Nanobody mutants against an isochorismatase-like protein

The target was an isochorismatase-like domain-containing protein from Pseudomonadota.

Target sequence: MNAPADYIRAYMTERPIDLSRAALVMIDMQYATGSRQGALARKLQAEGSRVADYRFARIEQQVLPNTLRLRTHFSQLGRPVLHVTIGAAHADALDAPLHMRRLFTEFRNFVGSREHEILDELKPLPGEHVLRKTTIGAFASTNIDSLLRALGCEQLYLTGVSTNMCVETTAREAADRGYGVTLVEDACGTTHEDLHQVTMRNFQRLFGRVRSCDEALAELQSAVA

Starting nanobody, numbered sequentially along the chain: QVQLVETGGGLVQAGGSLRLSCVASGGNLQIILAGWFRQAPGKERDFVAGIYVPVGSTYYQDSVKGRFTISRDNAKNTVYLQMNSLKPEDTAVYYCKAFALGRRDLSKHEFVWGRGTLVTVSS

Predicted starting complex, target first:
Amino acid sequence: MNAPADYIRAYMTERPIDLSRAALVMIDMQYATGSRQGALARKLQAEGSRVADYRFARIEQQVLPNTLRLRTHFSQLGRPVLHVTIGAAHADALDAPLHMRRLFTEFRNFVGSREHEILDELKPLPGEHVLRKTTIGAFASTNIDSLLRALGCEQLYLTGVSTNMCVETTAREAADRGYGVTLVEDACGTTHEDLHQVTMRNFQRLFGRVRSCDEALAELQSAVA
Amino acid sequence: QVQLVETGGGLVQAGGSLRLSCVASGGNLQIILAGWFRQAPGKERDFVAGIYVPVGSTYYQDSVKGRFTISRDNAKNTVYLQMNSLKPEDTAVYYCKAFALGRRDLSKHEFVWGRGTLVTVSS
Repeated sequence: MNAPADYIRAYMTERPIDLSRAALVMIDMQYATGSRQGALARKLQAEGSRVADYRFARIEQQVLPNTLRLRTHFSQLGRPVLHVTIGAAHADALDAPLHMRRLFTEFRNFVGSREHEILDELKPLPGEHVLRKTTIGAFASTNIDSLLRALGCEQLYLTGVSTNMCVETTAREAADRGYGVTLVEDACGTTHEDLHQVTMRNFQRLFGRVRSCDEALAELQSAVA
Repeated sequence: QVQLVETGGGLVQAGGSLRLSCVASGGNLQIILAGWFRQAPGKERDFVAGIYVPVGSTYYQDSVKGRFTISRDNAKNTVYLQMNSLKPEDTAVYYCKAFALGRRDLSKHEFVWGRGTLVTVSS
């Protein structure tokens, strides 16, 4: 869905692309959240449920390949790459907010579990950063803000899952902290297309930018020239 | 378009070694990520080892660390899996998977699988 022209967007100040201040942030690309092999996905399949079919197809066909394209570009240019994971420190999930605890305990998403691991295609490279959150937004439960400041990063490109949950919340938190935020729309995914499109439409009002992976790569290449 | 062909499978005694090869051919695409997966009878495909080709960074599933080594030969467009100290539970069909990206046209990208090669480890 293309967002119609928005009368207030014209008043948002946009900053020029500055590759020297750019970072890639990949959200929740883990077995628990992004794989048909994850425990919740297996439970849904065993129950005959198709509620997550669109989600996993989008991850496999768009989110994962496009995130790999972006990670490759940022890595080759020597720019920071951050992995954000969601999960508990231990099996009892006592470090998580109360409303998150059953999800982590029921599906065993904690440090050291297979569920918590980042997808094999996106395993962190040497020098990439990994931050574990227990909250929907990354800023509420990680040191991501202080890390990004220390790295001199002011412009963020976000990918991952779920578009209208962890990606959206993190992106809005970052925008409100003064980061220039770009959502890479075909590198983000959730359970329904309309939920995805609403996030993108709302985000580009006053929070930041929405770009396809092709558009993001093209403008990053032009900024180098 | 990239095509992958695995070779080197076969029957080996427990404690023995095999080297698998995955030869990539075709296309105007650069291999960015390559990996080995295995599928035992009645099981799902499971990750074994991976390599990020531009830098040479490797990673392994815990059950094979110290026994298996993934490597590359860029001149031959080949990725290897050296499997030492083989155990009967390593018996599976081994598949090569790659992610390739256009060298000039960054919109060109694909995942590709090989056809697999059988490894049987007898006790």

Nothing here was measured; every structure and outcome is a computed prediction.

Mutant 1. I'd call L33E a heavy loser for predicted binding. The binder's L33, in CDR1, had rested against the target's E121, and the mutant could not be placed reliably. A carboxylate beside that acidic loop residue was probably repelled, besides being costly to bury.

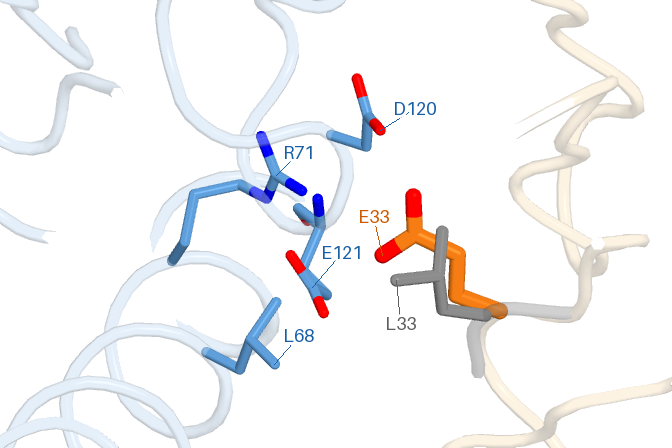
L33E laid onto the incumbent's pose near target L68, R71, D120 and E121, with the old side chain gray, the new one orange and target residues blue. Only one of the repeated predictions is pictured each time, with dashes for its possible hydrogen bonds; the text follows the consensus of the predictions, so the two can differ.

Mutant 2. With F111K, the binder's predicted engagement with the target was severely impaired. F111, in CDR3, had covered the target's helical L64, P65 and L68 as well as E121. No dependable pose emerged with lysine, which in principle could pair with E121 but was presumably a poor replacement for a ring on this largely nonpolar patch.

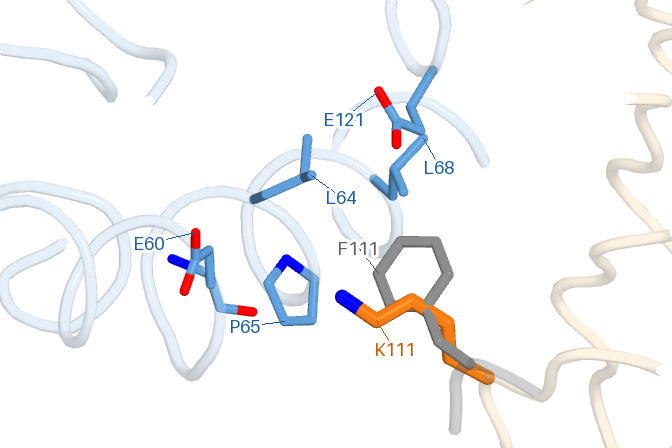
F111K laid onto the incumbent's pose, with target E60, L64, P65, L68 and E121.

Mutant 3. I32D was evaluated for its effect on binding, and the computed call was strongly unfavorable. I32, in CDR1, had leaned on the target's helical T72, and the aspartate left the binding mode uncertain. A short, charged side chain probably could not reproduce that hydrophobic contact.

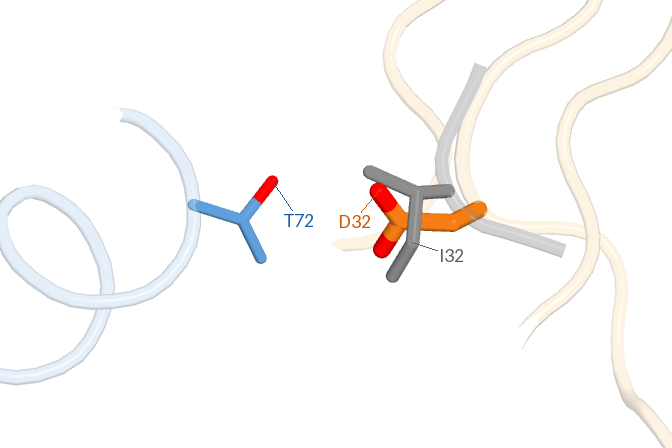
I32D laid onto the incumbent's pose beside target T72.

Mutant 4. Following L101V, the binder was predicted to bind less tightly. L101, in CDR3, had lain across the target's R69 and T72, whereas valine only grazed R69. The binder's L106 also lost its contact with target Q221. The shorter side chain seemed unable to reach across the helix.

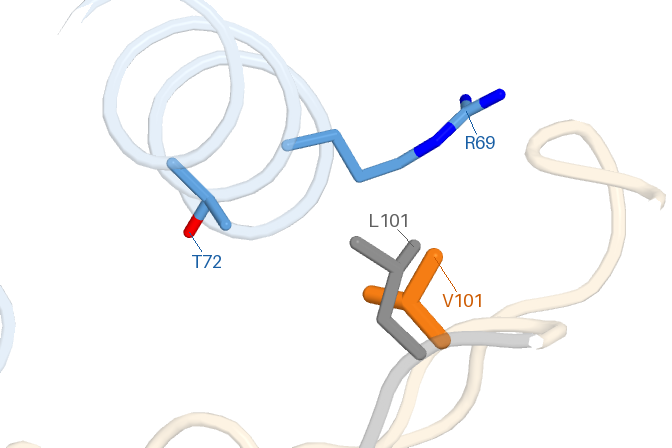
L101V with target R69 and T72.

Mutant 5. I'd call Y52Q together with F111L a heavy loser for modelled binding. Y52, in CDR2, had sat against the target's loop residue L125, and F111 against the patch around P65. With both rings gone, no trustworthy pose was found. Lost nonpolar surface was a plausible cause, but the blame could not be divided between the changes.

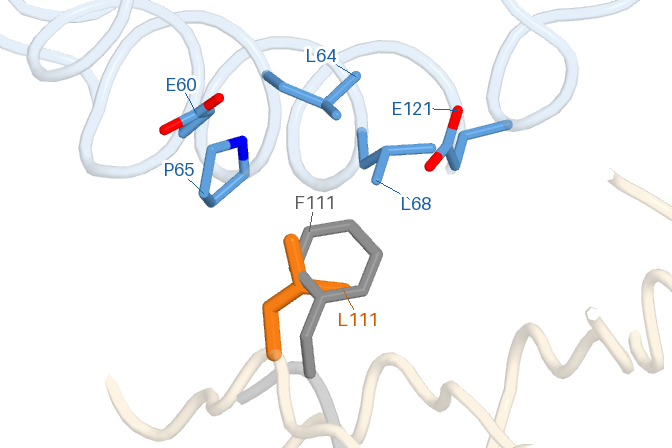
F111L with target E60, L64, P65, L68 and E121.

Mutant 6. When the binder took on F111I, its expected engagement fell sharply. Isoleucine kept P65 but gave up the target's L64, L68 and E121, and the binder's F99 slipped off P65. Elsewhere, binder R104 gained a backbone hydrogen bond with target Q221, and binder D62 came near the like-charged target E117. Hydrophobicity alone was apparently insufficient at 111, where the breadth of the ring seemed to matter.

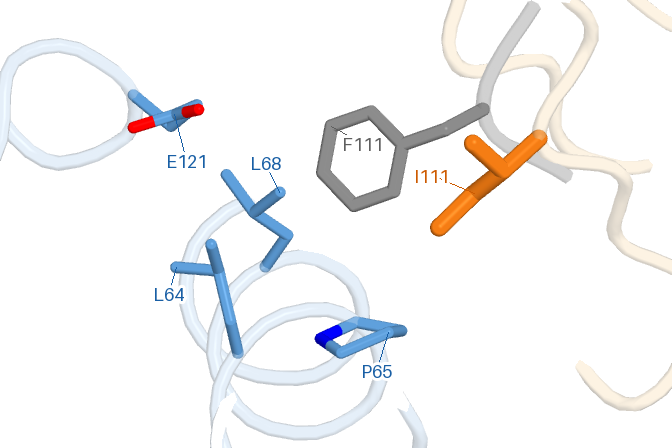
F111I with target L64, P65, L68 and E121.

Mutant 7. F99L was evaluated, and the predicted effect on binding was strongly unfavorable. F99, in CDR3, had spanned the target's P65, L68 and R69, and the leucine mutant had no convincing placement. This helix face appeared to need a broad side chain here too.

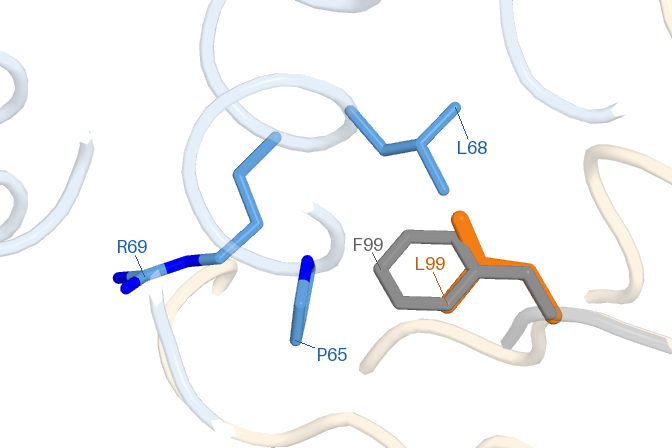
F99L laid onto the incumbent's pose, with target P65, L68 and R69.

Mutant 8. Following S57H, the binder was expected to bind more tightly. Serine at this CDR2 position had only brushed the target's L125 and P126, while histidine settled against both. The ring probably supplied surface that serine lacked, and this mutant became the incumbent.

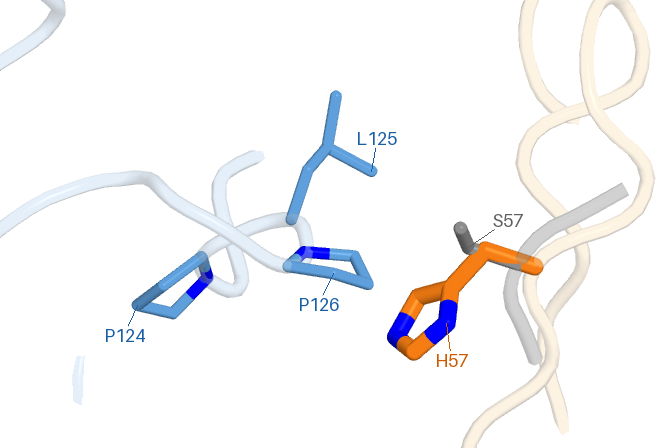
S57H with target P124, L125 and P126.

Mutant 9. I'd call H57F combined with H109Y a winner for predicted binding. F57 kept the contacts with the target's L125 and P126. In CDR3, H109 had met only target R69, and Y109 reached P65 as well. Larger, less polar rings plausibly suited both sites, although neither change was tested alone. Both were carried into the new incumbent.

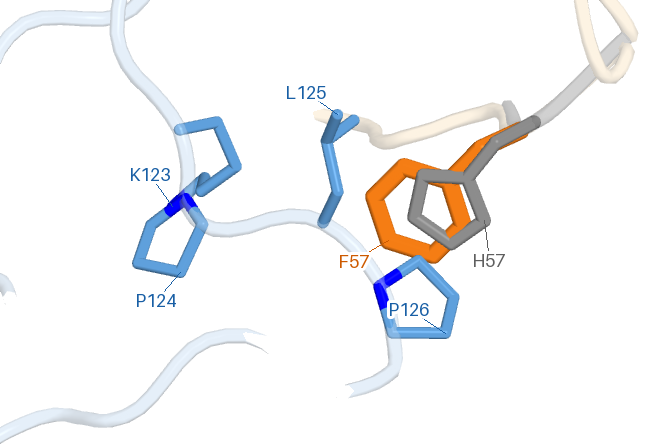
H57F with target K123, P124, L125 and P126.

Mutant 10. With F57Y, modelled engagement with the target was essentially preserved. Tyrosine lay against the target's L125 and P126 just as phenylalanine had, suggesting that the ring did the work and the hydroxyl added little. The incumbent kept F57.

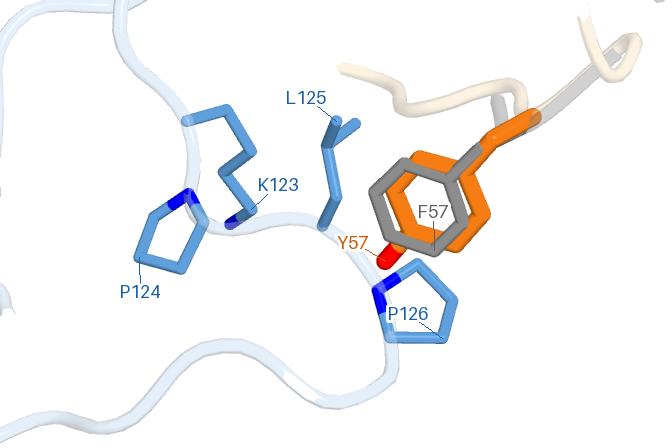
F57Y with target K123, P124, L125 and P126.

Mutant 11. A34V was evaluated for its effect on binding, and the computed call was favorable. Neither alanine nor valine at this CDR1 position made steady contact with the target, so the contacts did not explain the gain. Valine may have firmed up the binder next to L33, but that was conjecture. V34 joined the incumbent.

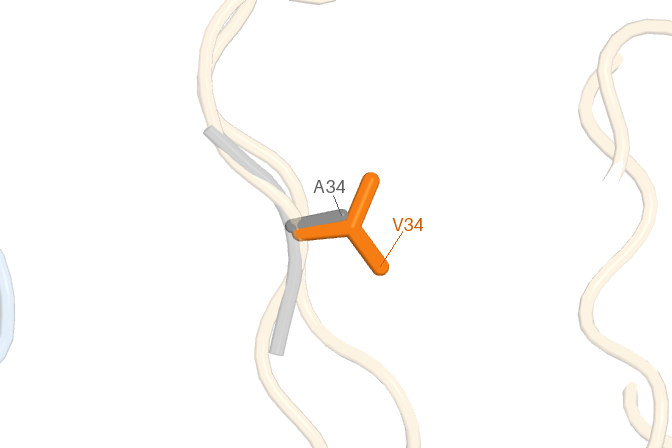
A34V, with no target residue close enough to be drawn.

Mutant 12. Following S107R, the binder was predicted to bind about as tightly as the incumbent. S107, in CDR3, had skimmed the target's R69 and D214. Arginine lay against D214 without forming a salt bridge, and binder D62 again approached target E117. The added contact brought no evident benefit, and S107 stayed.

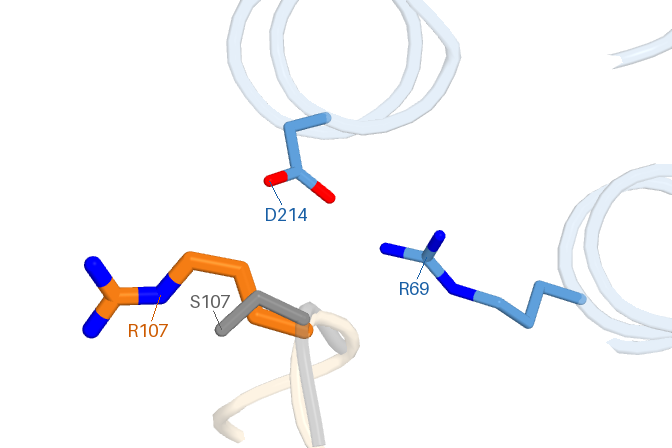
S107R with target R69 and D214.

Mutant 13. I'd call Y59D a loser for predicted binding. Y59, in CDR2, had hydrogen-bonded to the backbone of the target's D120 and rested against K123. Aspartate kept touching K123 and formed a salt bridge with it, but lost the hydrogen bond and put a negative charge near D120. The new ion pair apparently did not cover those costs.

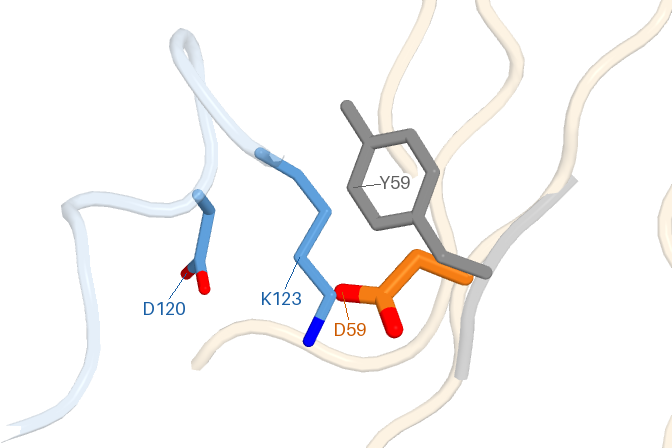
Y59D with target D120 and K123.

Mutant 14. When the binder took on Y59K and L101I, its computed engagement was badly impaired. K59 still touched the target's K123 but lacked the hydrogen bond to D120, and I101 retained R69 but lost T72. Each loss echoed an earlier mutant at the same position, though their shares here could not be separated.

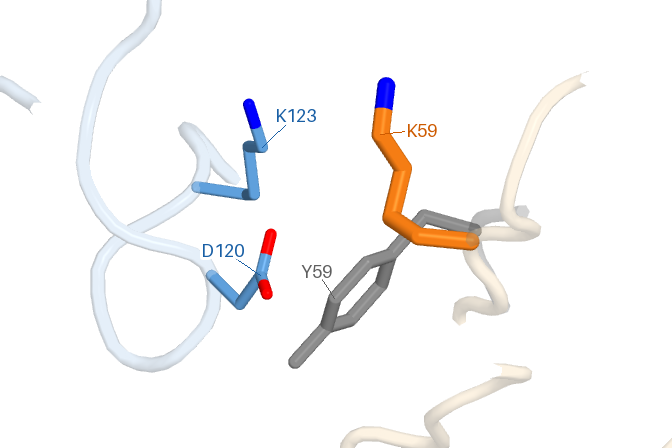
Y59K with target D120 and K123.

Mutant 15. L33I and L101K were evaluated together, and the predicted call was strongly unfavorable. In the incumbent, L33 touched the target's L68 and E121, and L101 touched R69 and T72. The mutant gave no reliable complex. Lysine may have been repelled by R69, and the branching of isoleucine may have fitted poorly at 33, but neither effect was isolated.

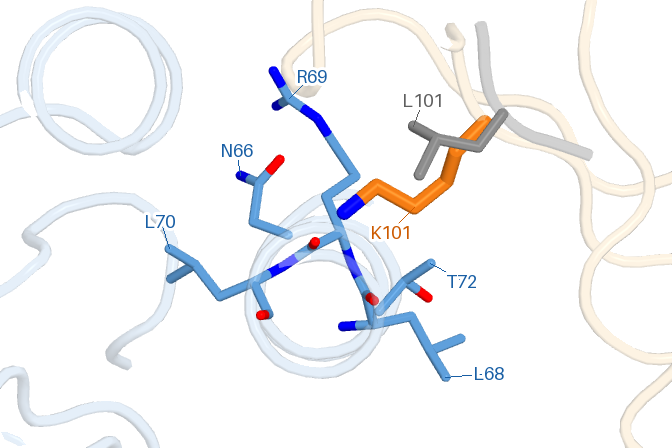
L101K laid onto the incumbent's pose, with target N66, L68, R69, L70 and T72.

Mutant 16. Following I32H, the binder was expected to bind far less tightly. The firm contact of I32 with the target's T72 gave way to glancing ones with T72 and Q76, and binder D62 drew near target E117. Together with I32D, this suggested that the site favored an aliphatic side chain over a polar one.

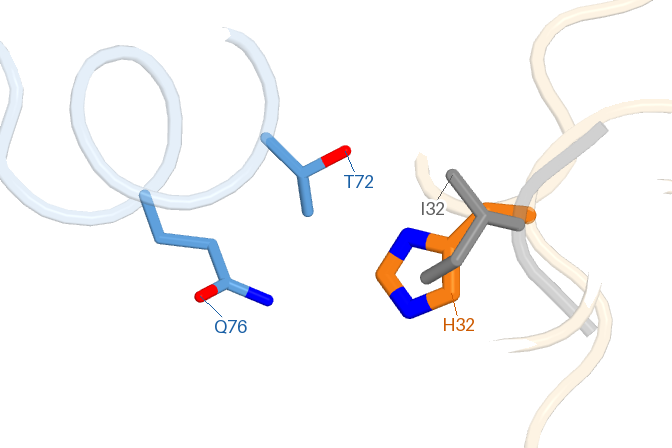
I32H with target T72 and Q76.

Mutant 17. I'd call F99L, now made on the current incumbent, a heavy loser for modelled binding. F99 had been seated on the target's P65 and L68, while leucine only skimmed L68 and T72. Binder L33 lost L68 and E121, and the framework's E44 lost its salt bridge to target R42. Binder D46 gained a hydrogen bond to target Q37, and D62 again neared E117. Such scattered effects suggested that the ring helped set the whole pose.

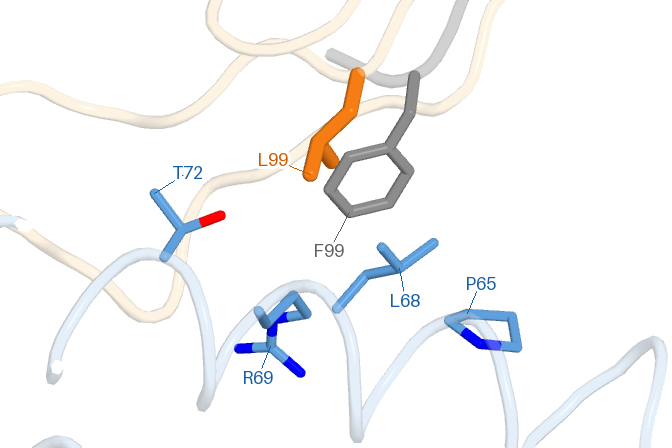
F99L with target P65, L68, R69 and T72.

The best design was mutant 11, which carried A34V, S57F and H109Y. It was predicted to bind far better than the starting nanobody, and its interface was modelled with confidence.

Final sequence: QVQLVETGGGLVQAGGSLRLSCVASGGNLQIILVGWFRQAPGKERDFVAGIYVPVGFTYYQDSVKGRFTISRDNAKNTVYLQMNSLKPEDTAVYYCKAFALGRRDLSKYEFVWGRGTLVTVSS

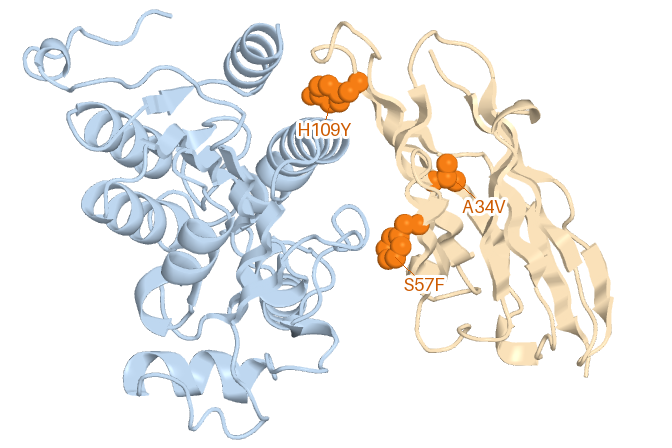
The whole final complex, with the target pale blue, the binder pale orange and the side chains that differ from the start shown as orange spheres.

Overall, the predictions favored broad nonpolar cover of the target's helix from L64 to T72. That meant phenylalanine at binder positions 99 and 111 over P65 and L68, leucine at 101 across R69 and T72, isoleucine at 32 against T72, and leucine at 33 against L68 and E121. Tyrosine at 109 added contact with P65, though it was only tested alongside H57F.

On the target's loop from D120 to P126, the predictions favored a ring at binder position 57, with phenylalanine and tyrosine about equal, and tyrosine at 59 for its hydrogen bond to the D120 backbone. Valine was preferred to alanine at 34 without steady target contact. Binder Y52 also met L125 but was never changed alone. Other contacts went untested, including binder F47 with target D120, L106 with R69, H73, L217 and Q221, and the salt bridges from binder E44 to R42 and K97 to E121.

The predictions disfavored charges at binder positions 32, 33, 59 and 111, histidine at 32, aliphatic replacements for the rings at 99 and 111, and shortening L101. Placing an opposite charge near a charged target residue brought no predicted gain at 59, 107 or 111, whereas giving position 57 a ring to lay against L125 and P126 did.